Designing a minibinder against a bacterial ferritin

The target is a bacterial ferritin: MPQEYTLQQALRQAIQAKKDLRDFYLEVAEITEDPAGKKVLQRLCDEVGVNIGKFFKYYEKSDLGSLDEFLATLPDSKSVLLVELRRALDKNVHSRMARELAMREEKSMEESFRHAAKKMIDPLARNVFMEVADDAARHFAVIESEYEYQVTRVHESDVATYVRE

The starting design is an 82-residue helical minibinder: DKKEELRERLQEIRARHDGDDFELTDEEADELIEILRDFKDLADDEDAREAYEIRIEGVEEGTPEERRNAFDKLLFFANFSD

Computed backbone of the complex, before any changes:
């Protein structure tokens, strides 16, 4: 690792990136009316909160406050992910677009956190980043599975319609 | 390569600040925007270019805290995306 880029800086930056994702799931869950879909999104939101907590255990600075205080902070309105979500909702509200954003973000985080873990000399730090990367991969699979289910149901309906013509 | 030069510039900006609760100077915010434009020019995907434009707008319009957060997030991905 470069001398000026430390474990504490990596933890802080990972915590902030995960907060954006947690706030994304919370916002999508709040606007989702389907009860099964809302429950999945709420669970993903909670699990990302647990990820932040795992990083917080090793974060030695006090500038973010307690975990509960940090999780309660307002969303970063300038976050790329949150801006992209709000633009998708403003122009054309599609649950598919929100899922595609979530899948992209979880894959990007998995790759970044695995890469960060490979650069960690401290075995405890390496394990934390790997564990959170594994969670991101699992979250991707959950979202992908639900996406394929919805696409399958839509295509069956669309085929029946087109064939009658 | 160009990405390594951009990463080094980000690290140089970060090295000017002790602690984690810093504010970027107006000069540093302008330099960050320049770095983001260079990353955008390197991107070969329209979605990536749009994401960099969103980051640029965030630095231009952001509070000091929002600018620091944008900087921290960019530095993380620049260091761990190679």
């Amino acid at each position: 690792m470069p001398q000026e880029y430390t474990l504490q800086q990596a933890l802080r930056q990972a915590i902030q990136a995960k907060k954006d994702l947690r706030d994304f799931y919370l916002e999508v869950a709040e606007i989702t009316e389907d009860p099964a879909g809302k429950k999945v999104l709420q669970r993903l939101c909670d699990e990302v909160g647990v990820n932040i907590g795992k990083f917080f255990k090793y974060y030695e600075k006090s500038d973010l406050g307690s975990l509960d205080e940090f999780l309660a902070t307002l969303p970063d309105s300038k976050s790329v992910l949150l801006v992209e979500l709000r633009r998708a909702l403003d122009k054309n509200v599609h649950s598919r677009m929100a899922r595609e954003l979530a899948m992209r973000e979880e894959k990007s985080m998995e790759e970044s956190f695995r890469h960060a873990a490979k650069k960690m000399i401290d075995p405890l730090a390496r394990n934390v980043f790997m564990e959170v990367a594994d969670d991101a991969a699992r979250h991707f699979a959950v979202i992908e599975s639900e996406y394929e289910y919805q696409v399958t149901r839509v295509h069956e309906s669309d085929v029946a319609t087109y064939v009658r013509e | 390569d160009k990405k390594e030069e951009l990463r080094e510039r980000l690290q140089e900006i970060r090295a000017r600040h002790d602690g984690d609760d810093f504010e970027l100077t107006d000069e540093e915010a302008d330099e960050l925007i320049e770095i983001l434009r260079d990353f955008k020019d390197l991107a070969d995907d329209e979605d990536a270019r749009e994401a960099y434009e969103i980051r640029i707008e965030g630095v231009e319009e952001g509070t000091p805290e929002e600018r620091r957060n944008a900087f921290d997030k960019l530095l993380f991905f620049a260091n761990f995306s190679d």

The binder rests mainly on its third and fourth helices. Its Ile54 and Arg55 lie against target Val80, while Glu50 and Glu57 pair with target Arg87. Further along, its Phe76 meets target Gln13 and Phe113, and its Phe80 sits among target Tyr5, His115, Ala116 and Lys119. A loop brings binder Asp20 up to target Arg12 and Lys61. All structures and binding outcomes here are computer predictions, not measurements.

1. What does E66S+F76Y+D82P do to the starting design? It is predicted to impair binding severely, and no reliable complex emerges. Binder Ser66 shortens a side chain that reached target Ser77 and Lys78, Tyr76 adds a hydroxyl to the ring beside target Phe113, and Pro82 stiffens the tail. Any of these could be responsible.

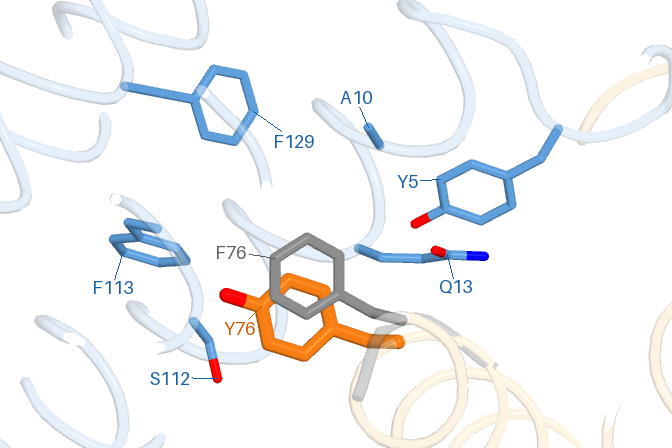
F76Y overlaid on the earlier pose near target Tyr5, Gln13 and Phe113, with the old side chain gray, the new one orange and target residues blue. Each close-up shows one of several predicted models, with close polar atoms joined by dashes; a bond that most other predictions lack is treated as absent in the text.

2. How does K3I+E28D fare? It is a much poorer predicted binder, with no dependable placement. Neither binder position, in the first and second helices, had a stable contact with the target, so the interface offers no explanation.

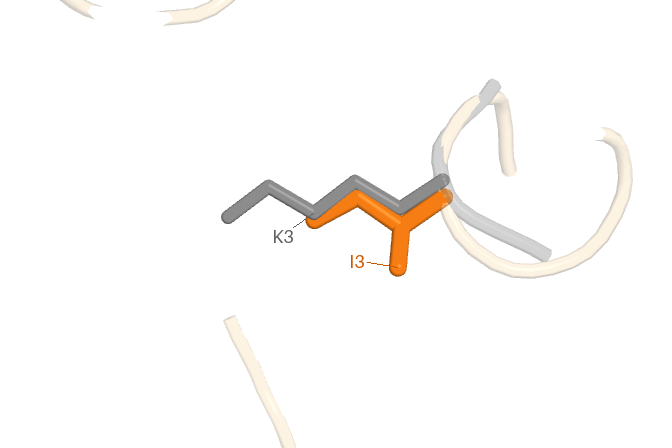
K3I overlaid on the earlier pose, with no target residue close enough to draw.

3. What about N79E+F80N? Predicted binding falls sharply, and the model cannot settle on a pose. Both original binder residues touched target Tyr5 and Lys119. Exchanging a broad aromatic ring for a small amide plausibly empties that site, though the new charge next door may also matter.

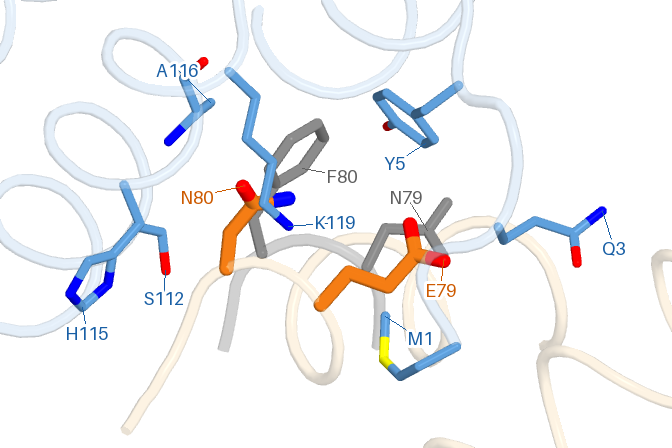
F80N and N79E near target Tyr5, His115, Ala116 and Lys119.

4. Where does D20F+D47Y+D72E take us? It is predicted to improve binding and becomes the current lead. Binder Phe20 gives up a salt bridge to target Lys61, but escapes the like charge of Asp63 and spreads across Gln8, Gln9, Arg12 and Lys61. Binder Tyr47 newly reaches target Glu84 and Arg104, while Glu72 trades a salt bridge with target Arg12 for a hydrogen bond to Gln13. The added aromatic surface may help, but no replacement is tested alone.

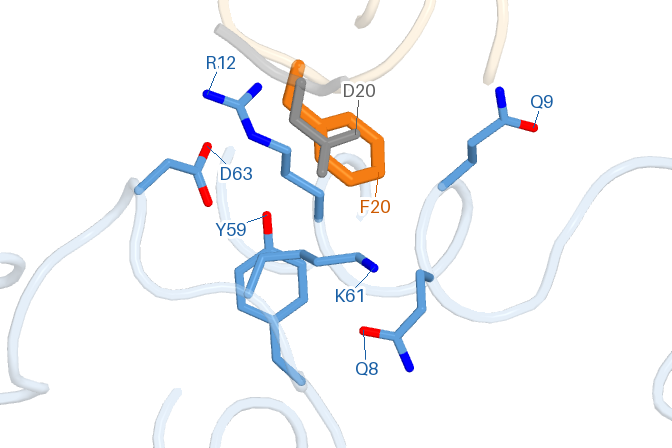
D20F beside target Gln8, Gln9, Arg12, Lys61 and Asp63.

5. What follows from adding L32A+K73R? This design is a better predicted binder and takes over as the current lead. Binder position 32 has no lasting target contact before or after. Binder Arg73 keeps the salt bridge to target Asp20 but drops the lysine's contacts with Gln16 and Asp76, so the contacts do not readily explain the gain.

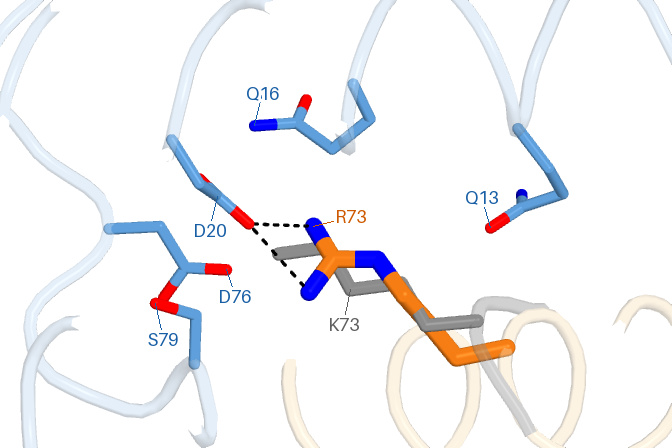
K73R near target Gln16, Asp20 and Asp76.

6. How does the current lead respond to R14Y+E57D? The pair is predicted to impair binding greatly. Binder Tyr14 gains contacts along target Gln3, Glu4 and Tyr5, and hydrogen-bonds to Gln9. Meanwhile the shorter binder Asp57 loses an already faint contact with target Arg87. More contacts evidently need not mean a better prediction.

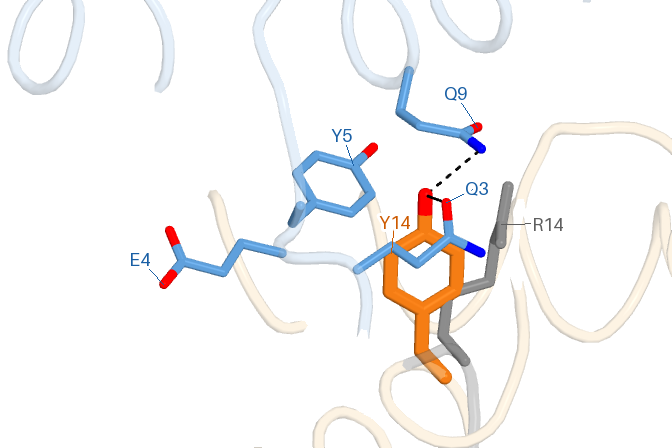
R14Y beside target Gln3, Glu4, Tyr5 and Gln9.

7. What happens with Y47D+I54Q+R73Q? The result is a far poorer predicted binder. Binder Asp47 only grazes target Arg104, and Gln73 reduces the salt bridge with target Asp20 to a hydrogen bond. Binder Gln54 loses target Glu84 and Arg87 and sets a polar amide against Val80 and Val83, probably a poor match for these nonpolar neighbors.

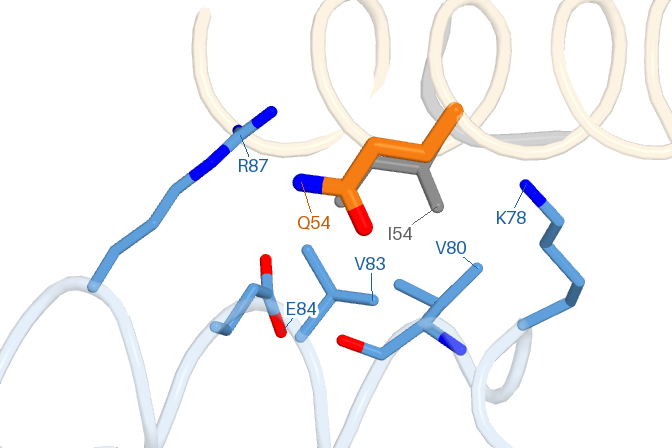
I54Q near target Val80, Val83, Glu84 and Arg87.

8. And Y47L+R55H? Predicted binding drops steeply. Binder Leu47 still touches target Arg104, and His55 still touches target Val80, so the contacts reveal little. Losing the long, charged arginine at binder position 55 is one possible cause.

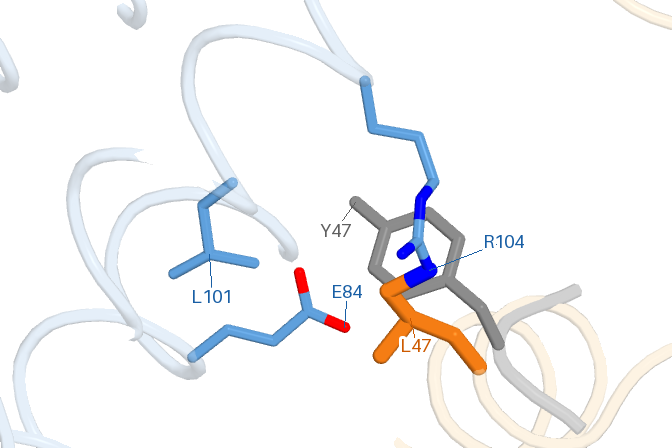
Y47L near target Glu84, Leu101 and Arg104.

9. What comes of E12Y+F20H+F80S? These replacements are predicted to impair binding heavily, leaving no trustworthy pose. Binder position 12 had touched target Pro2. The other changes make the ring by target Gln8 and Gln9 more polar and remove the ring by target Ala116, so lost nonpolar contact is a reasonable suspect.

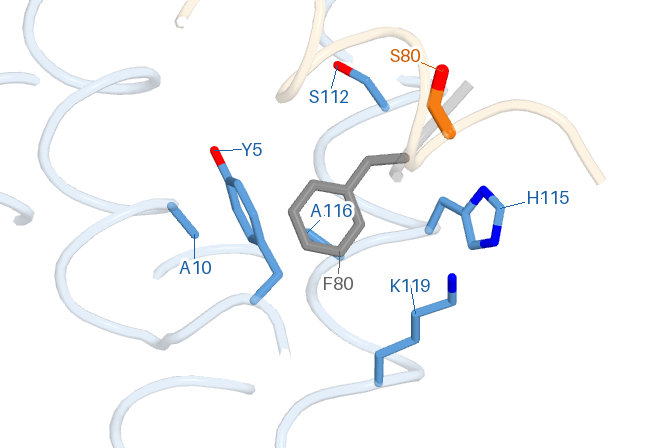
F80S overlaid on the earlier pose near target Tyr5, His115, Ala116 and Lys119.

10. What is the effect of Y47F+F80Y? It makes a poorer predicted binder. Binder Phe47 stays against target Arg104 despite losing its hydroxyl. Binder Tyr80 occupies much the same site as before, gaining target Ala10 but losing Ser112 and a backbone hydrogen bond to His115. Which change costs more is unclear.

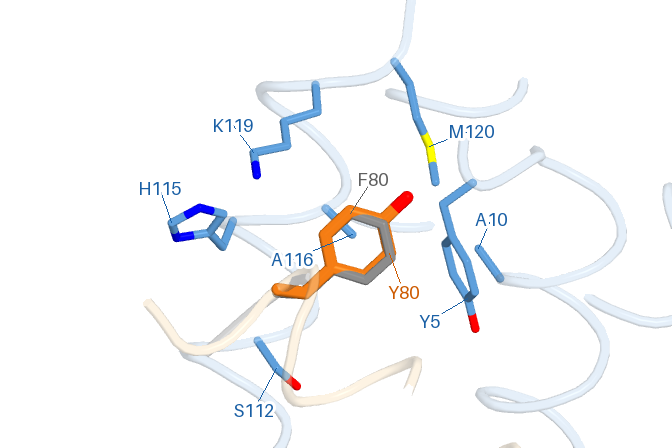
F80Y among target Tyr5, Ala10, Ser112, His115 and Lys119.

11. How does R73S+L75V+F80Y compare? Predicted binding is essentially unchanged, and the current lead stays. Binder Ser73 forfeits the salt bridge to target Asp20, Val75 remains against target Tyr5, and Tyr80 this time keeps the backbone bond to target His115. The salt bridge therefore looks dispensable here, and tyrosine seems tolerable at binder position 80.

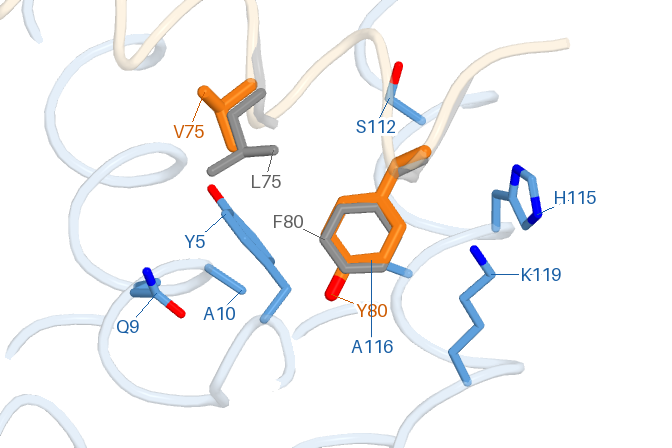
F80Y and L75V near target Tyr5, Ala10, His115 and Ala116.

12. What does I54M+E66L bring? It is a much poorer predicted binder, without a credible docked position. Binder Met54 swaps a compact, branched side chain for a flexible one beside target Val80 and Val83. Binder Leu66 cannot form the glutamate's salt bridge with target Lys78. Either loss could unsettle the interface.

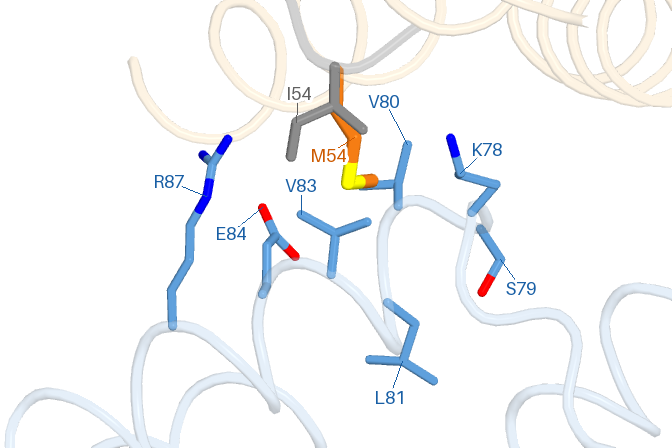
I54M overlaid on the earlier pose near target Val80, Val83 and Arg87.

13. What about Y47R+G58A? The pair is predicted to improve binding, giving a new current lead. Binder Arg47 sits near target Arg104, an unpromising meeting of like charges, and Ala58 just brushes target Lys78. Elsewhere, binder Ala51 meets target Val80 and Asn69 hydrogen-bonds to target Asp76. Alanine favors helices more than glycine does, so it may steady the binder's third helix.

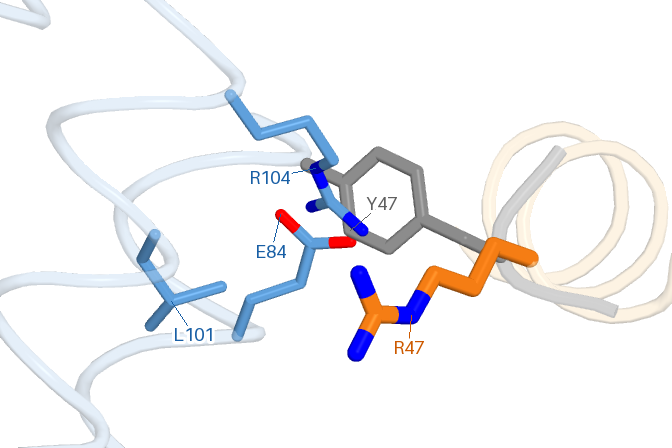
Y47R near target Glu84, Leu101 and Arg104.

14. How does R47Y+A51K turn out? Predicted binding holds about level, so neither replacement is kept. Binder Tyr47 again lies against target Arg104, and Lys51 touches target Val80 as alanine did. This hints that Ala58 mattered more than Arg47 in the previous gain, although Lys51 clouds the comparison.

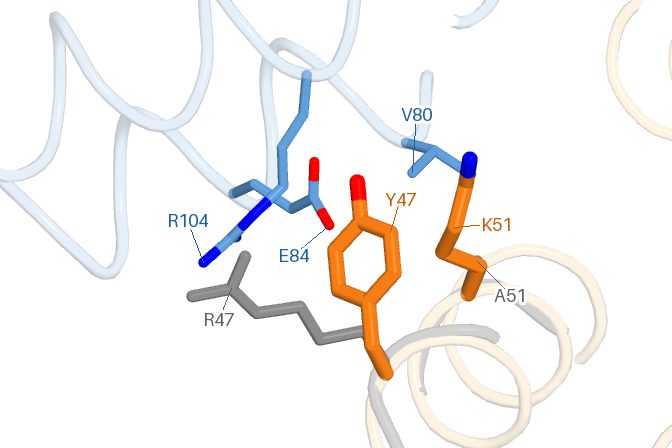
R47Y and A51K near target Val80, Glu84 and Arg104.

15. What happens with Q11N+R55Y? It is predicted to impair binding substantially. Binder position 11 only skims the target either way, and Tyr55 maintains contact with target Val80. Binder Asp21 also comes near the like-charged target Asp63. As with histidine, a ring may substitute poorly for binder Arg55, but neither is tested alone.

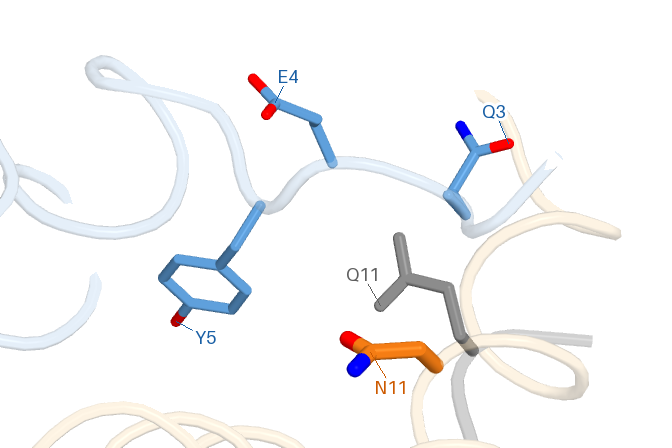
Q11N near target Gln3, Glu4 and Tyr5.

16. Where does F20D+F80L leave the design? It is a far poorer predicted binder, with no convincing pose. Binder position 20 loses its ring against target Gln8, Gln9 and Lys61, and position 80 loses its ring against target Tyr5, Ala116 and Lys119. The starting design docked with aspartate at 20, which casts suspicion on the leucine without proving it responsible.

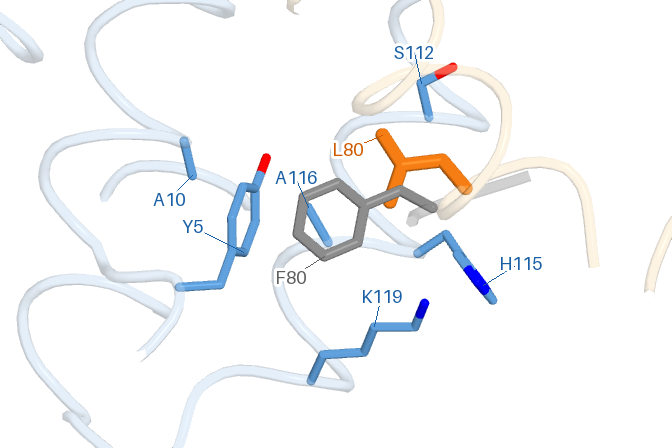
F80L near target Tyr5, His115, Ala116 and Lys119.

The best overall is design 13, carrying D20F+L32A+D47R+G58A+D72E+K73R. It is a far better predicted binder than the start, with a confidently modelled interface: DKKEELRERLQEIRARHDGFDFELTDEEADEAIEILRDFKDLADDERAREAYEIRIEAVEEGTPEERRNAFERLLFFANFSD

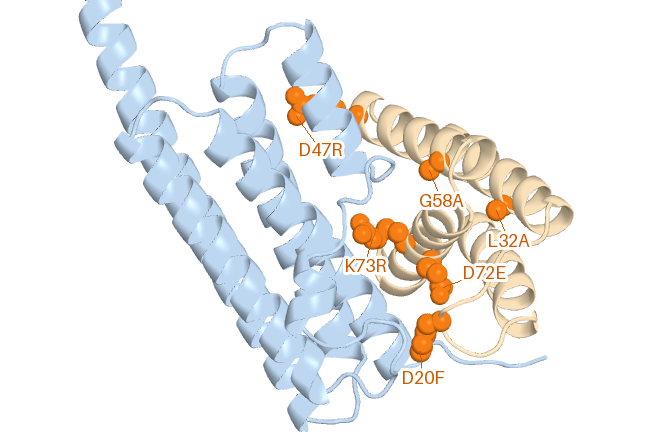
The final complex, with the target pale blue, the binder pale orange and side chains that differ from the start as orange spheres.

What does this target want? Because replacements came in groups, each preference is an inference. The predictions favor an aromatic ring at binder position 80, against target Tyr5, Ala116 and Lys119, with Phe76 and Asn79 alongside. They also favor phenylalanine at 20, over target Gln8, Gln9 and Lys61. The binder's third helix does best with branched, nonpolar Ile54 against target Val80 and Val83, long, charged Arg55 beside it, Glu57 facing target Arg87, and alanine at 58. Glutamate at binder position 66 appears to suit target Lys78. There is more latitude at binder position 47, which accepts tyrosine or arginine, and at 73, which accepts serine as well as a positive side chain.

The predictions argue against nonaromatic residues at binder position 80, polar ones at 20, glutamine or methionine at 54, rings at 55, and removing the acid at 66.